Reshaping a minibinder for an Rrf2 family regulator

The target is an Rrf2 family transcriptional regulator from Spirochaetales.

Target sequence: MVRMSKSVEYAMIAIAYVASRDGLVRAREIASQLDLPAGLLAKILQRLAVAGILSSEQGAHGGYRIARDPDTVSFLELSEAVDGRFRFAPCADPDECERRSQCTVAGPVHELGDRISDVLASVTIGALLAPSEVTK

Starting binder: GYKELLRELANALKSILKIVFRIAIIFKDNSKAYEIAEEIEEKLLDALRDVLKDVDEEELKKILEELRKEMNEDSEYREVKEEAKRLKKKKG

Every structure and binding effect described here is computed, and none has been measured.

What do the binder changes R7→K/A12→L/L44→F do to recognition of the target?

Prediction: Recognition improves. In the binder's first helix, A12 reaches only the target's F88. The longer leucine also meets target R3 and F86, and its backbone hydrogen-bonds to that of V2. F44, in the second helix, keeps the old leucine's contacts with target I116 and V119, while position 7 has no steady partner before or after. Better filling around position 12 is a plausible cause, though the changes come together. This mutant becomes the current lead.

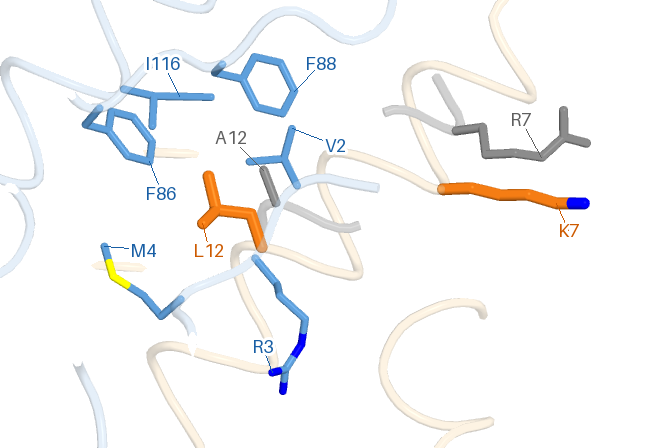
A12→L and R7→K with target V2, R3, M4, F86, F88 and I116, showing old side chains in gray, new ones in orange and target residues in blue. These views use one predicted model apiece and draw its polar contacts as dashes; some don't hold up in repeat predictions, and the text doesn't count them.

Could E8→Y/I19→R/D50→E give the binder a tighter hold on the target?

Prediction: No, the hold stays similar. Tyrosine at binder position 8 trades a hydrogen bond to the target's V2 backbone for bonds to the backbone of R87 and A89. R19 forms a salt bridge with target E9 but gives up the isoleucine's contact with M12. E50 still lies against target R115, without the aspartate's salt bridge. Gains and losses may cancel, and the lead stands.

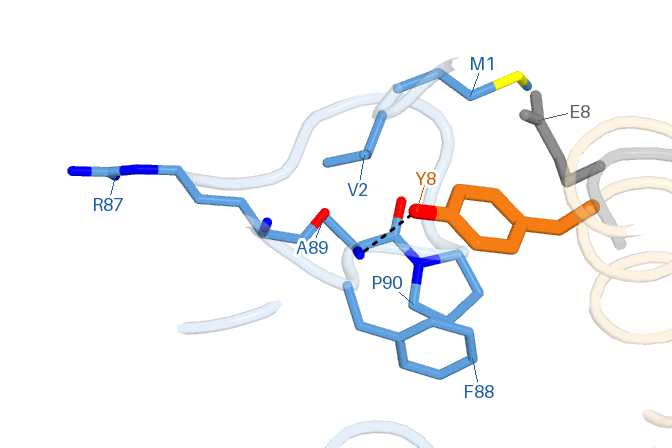
E8→Y beside target V2, R87, F88, A89 and P90.

Is binding lower or higher after L5→I/K18→W?

Prediction: Neither; essentially the same. Near the start of the binder's first helix, I5 exchanges target F88 and L112 for P90, V105 and V109, one largely nonpolar surface for another. W18 removes a positive charge near target R3 and hydrogen-bonds to target E9. That looks favorable, but binder N11 loses its bond to target V2, and neither change is kept.

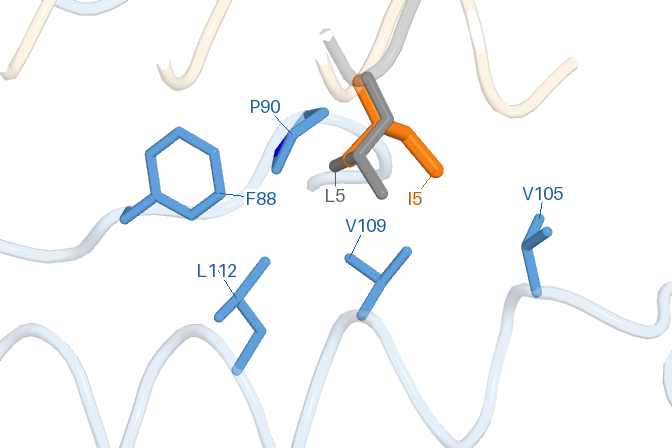
L5→I among target F88, P90, V105, V109 and L112.

If L9→D/N11→Y/F27→Y were all that differed from the current lead, would binding remain the same?

Prediction: No, it would decrease sharply. Binder L9 rests against the target's F88 and I116, whereas aspartate only grazes L112. Y11 loses the asparagine's hydrogen bond to target V2. In the loop after the first helix, Y27 gains hydrogen bonds to the backbone of target A16 and Y17. The likeliest culprit is the charge at position 9, which is costly to bury among hydrophobic residues, but it is not tested alone.

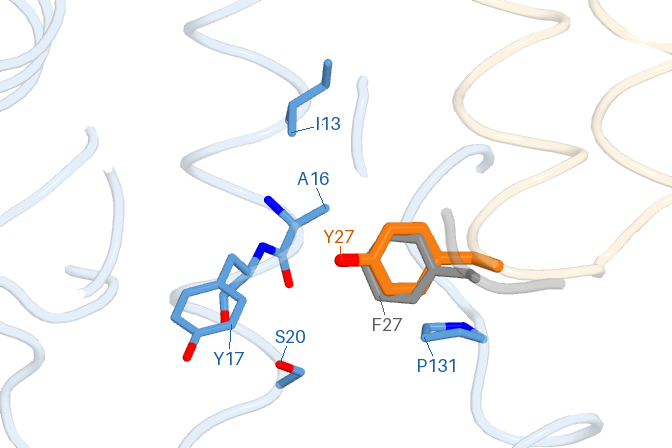
F27→Y near target I13, A16, Y17 and S20.

How does L12→F/K32→R/D50→E affect the binder's recognition of the target?

Prediction: Recognition suffers. Phenylalanine at binder position 12 reaches further than leucine, adding target M4, I116 and L120. However, the backbone hydrogen bonds from binder positions 11 and 12 to target V2 both disappear, so the ring may be crowding the target's N-terminus out of place. R32, like the lysine, only brushes the area around target A127, and E50 again lacks the salt bridge to target R115. The lead is unchanged.

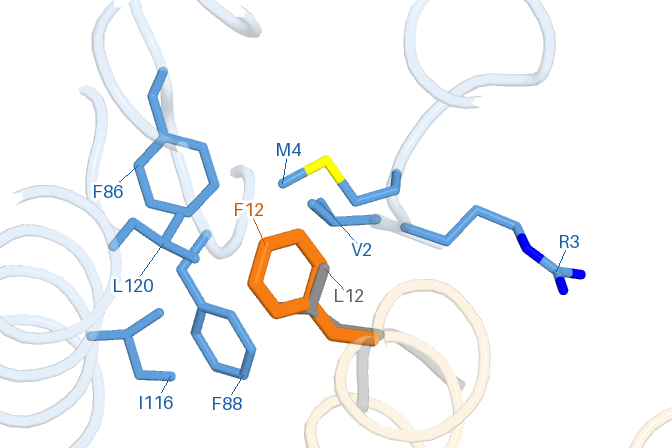
L12→F surrounded by target V2, R3, M4, F86, F88, I116 and L120.

Could E8→M/D50→E tighten the binder's hold?

Prediction: Yes, a tighter hold. Binder E8 hydrogen-bonds to the target's V2 backbone and lies against F88. Methionine gives up that bond but settles among M1, F88 and A89, where a flexible, uncharged chain seems a good match. Binder K7 now meets target M1, and F44 reaches target L120. E50 touches target R115 without a salt bridge, so M8 is the more likely source of the gain. Both changes enter the current lead.

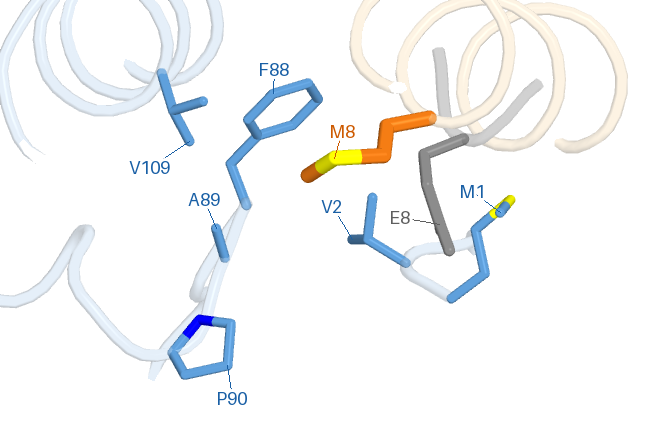
E8→M with target M1, V2, F88, A89 and P90.

Does binding end up lower or higher with I23→F/A47→V?

Prediction: Lower. Late in the first helix, F23 extends beyond the isoleucine's partner, target L128, to M12, A16 and L129. In the second helix, V47 adds target I116 to the alanine's contact with R115. Meanwhile, binder F27 loses target Y17 and binder K7 loses target M1. The added bulk may disturb the fit, and valine is also less comfortable in a helix than alanine. Both changes are dropped.

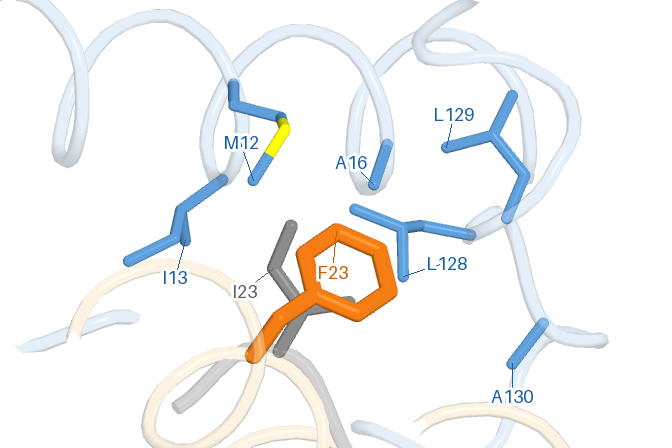
I23→F facing target M12, A16, L128 and L129.

With I23→L/K43→R/F44→Y as the only difference from the current lead, would binding stay the same?

Prediction: No, it would fall a long way. Binder L23 keeps target L128 and adds M12 and I13, while R43 preserves the lysine's contact with target V119 and hydrogen bond to S122. The clearest loss is at position 44, where phenylalanine covers target I116, V119 and L120 but tyrosine retains only I116. Its hydroxyl probably suits this hydrophobic patch poorly, although the other changes may contribute.

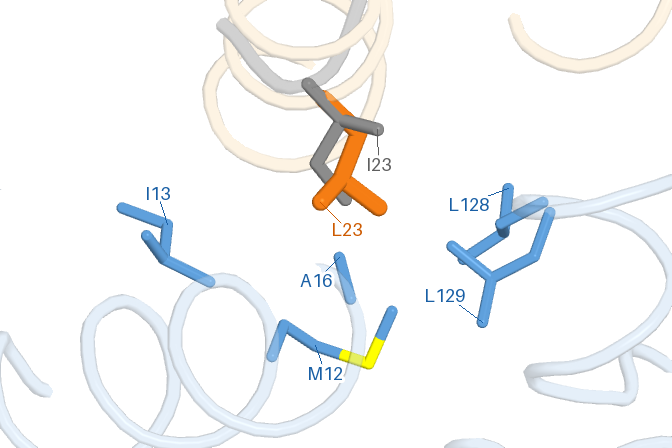
I23→L next to target M12, I13, A16 and L128.

What effect does I23→V/I36→V have on recognition?

Prediction: Recognition looks essentially the same. Each change removes one carbon from a binder side chain. V23 only skims target M12, I13, A16 and L128, while V36, in the second helix, keeps the contacts with target A127 and L128. Neither site appears to need the full length of isoleucine, but with nothing gained the lead keeps both isoleucines.

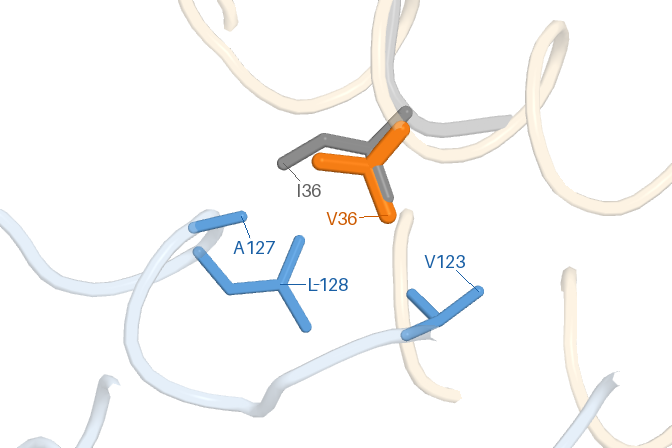
I36→V alongside target V123, A127 and L128.

Could I40→N/E76→P strengthen the binder's grip?

Prediction: No, a much looser grip. Binder I40 sits against target F75 and V123. The polar asparagine leaves both for L128, and the whole binder shifts, with its N11 and S15 losing contacts at the target's N-terminus. Position 76 has no steady target contact in either version, but proline could disrupt the binder's fourth helix. Lost hydrophobic contact, a damaged fold or both could be responsible.

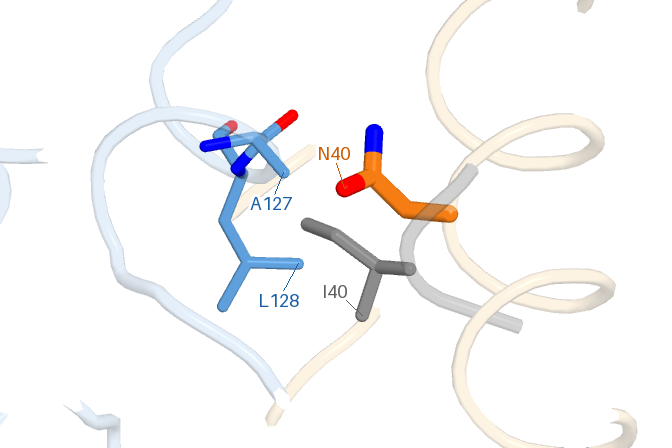
I40→N near target A127 and L128, with the old binder laid onto the new pose.

Is binding lower or higher once I16→V/V20→F is made?

Prediction: Higher. These binder positions are one turn apart on the first helix. V20 touches only target L128, whereas phenylalanine also reaches M12, F75 and V123. V16 keeps target M4 and F75 and picks up L120, and binder I19 now meets target F75 too. The ring seems to fill a hydrophobic hollow, perhaps helped by its smaller neighbor. The pair is carried forward into the current lead.

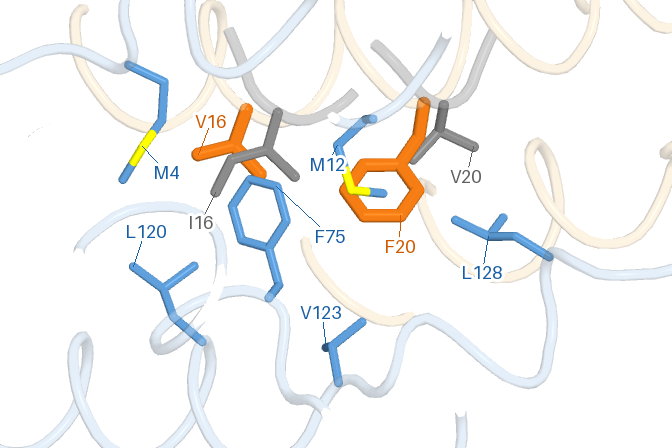
I16→V and V20→F against target M4, M12, F75, L120, V123 and L128.

If only D29→H/K32→R set a mutant apart from the current lead, would binding remain the same?

Prediction: Yes, it would remain about the same. Binder loop position 29 has no steady partner as either residue. K32 just grazes target A127, while R32 hydrogen-bonds to the backbone of A127 and L128. Bonds at the rim compete with water, which may explain why they bring no gain. The lead stands.

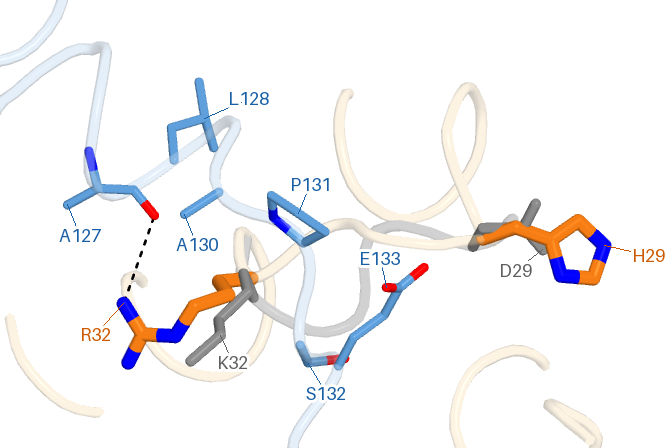
K32→R and D29→H near target A127, L128, A130, P131 and S132.

How well does the binder recognize the target after G1→S/D29→H?

Prediction: About as well as before. The binder's first residue makes no lasting contact as glycine or serine, and H29 only brushes target S132. Both sites appear too peripheral to matter much, and neither change is adopted.

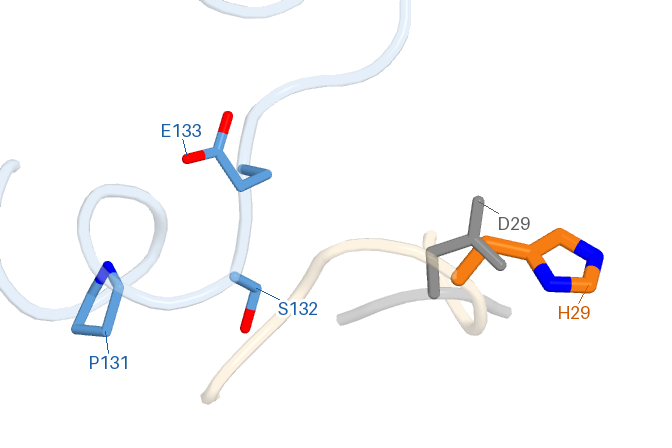
D29→H beside target P131, S132 and E133.

Could L9→Y/V51→L give the binder a firmer hold?

Prediction: No, the hold stays similar. Binder Y9 meets the same target F88, L112 and I116 as leucine. Set against the aspartate mutant, this suggests that the site needs nonpolar surface more than one exact shape. In the second helix, L51 keeps target P108 but loses the valine's contacts with E111 and L112. Binder E50 also loses the salt bridge to target R115 that it makes in the current lead, which stays in place.

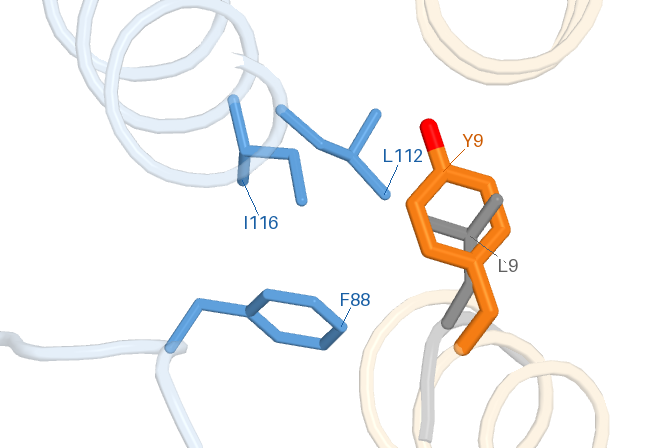
L9→Y with target F88, L112 and I116.

Is binding lower or higher after N30→I/I36→V?

Prediction: Neither; essentially the same. In the binder's loop, I30 swaps the asparagine's hydrogen bond to the target's L128 backbone for a contact with S20. V36 once more keeps target A127 and L128. The loop's hydrogen bond seems dispensable, but the lead is not displaced.

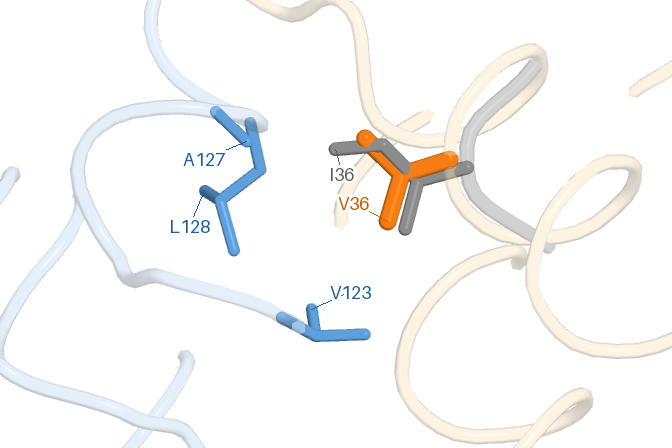
I36→V opposite target V123, A127 and L128.

Were N11→S/N30→M/E50→N the only difference from the current lead, would binding remain the same?

Prediction: Yes, it would be much the same. Binder S11 preserves the asparagine's contact with target M1 and hydrogen bond to V2. M30 trades the bond to target L128 for contacts with A16 and L129. N50 stays against target R115 but, being neutral, cannot form a salt bridge, which suggests that this charge pair is not essential. These changes are not kept.

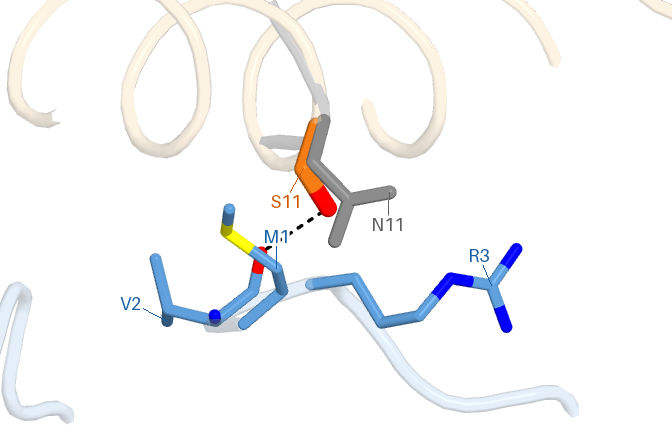
N11→S next to target M1, V2 and R3.

The best design is therefore the I16→V/V20→F mutant, which carries R7→K/E8→M/A12→L/I16→V/V20→F/L44→F/D50→E relative to the start. It is predicted to bind far better than the starting binder, with a confidently modeled interface.

Final binder: GYKELLKMLANLLKSVLKIFFRIAIIFKDNSKAYEIAEEIEEKFLDALREVLKDVDEEELKKILEELRKEMNEDSEYREVKEEAKRLKKKKG

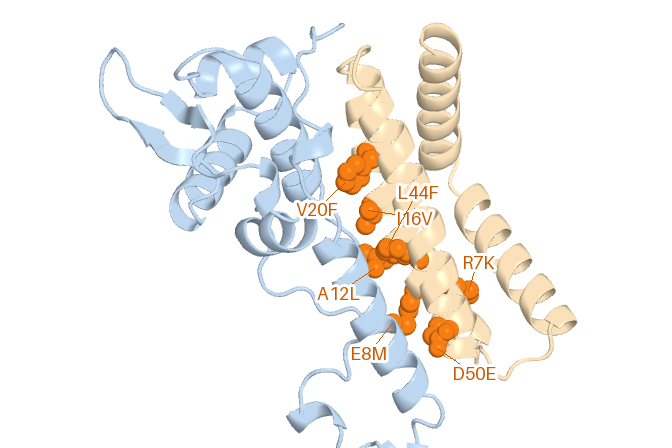
The final complex, with the target in pale blue, the binder in pale orange and the side chains that differ from the start as orange spheres.

For this target, the predictions favor a well-fitted hydrophobic face across the binder's first two helices. Around target F88, they favor binder M8, L12 and a leucine or similarly large, uncharged residue at position 9. Binder V16, F20 and I40 cover the patch around target F75, L120 and V123, and F44 covers target I116, V119 and L120. Small polar residues at binder positions 11 and 15 hydrogen-bond to the target's N-terminal backbone, while R22 pairs with target E9. Binder positions 29, 30, 32, 36 and 50 look tolerant.

The predictions argue against charge at binder position 9, polar groups at 40 or 44, phenylalanine at 12, extra bulk at 23 and 47, and proline in the fourth helix. Each warning comes from a mutant with several changes, so the individual blame is inferred. Throughout, extra contacts alone are a poor guide, and the favored side chains are those that appear to fill nonpolar space without unsettling their neighbors.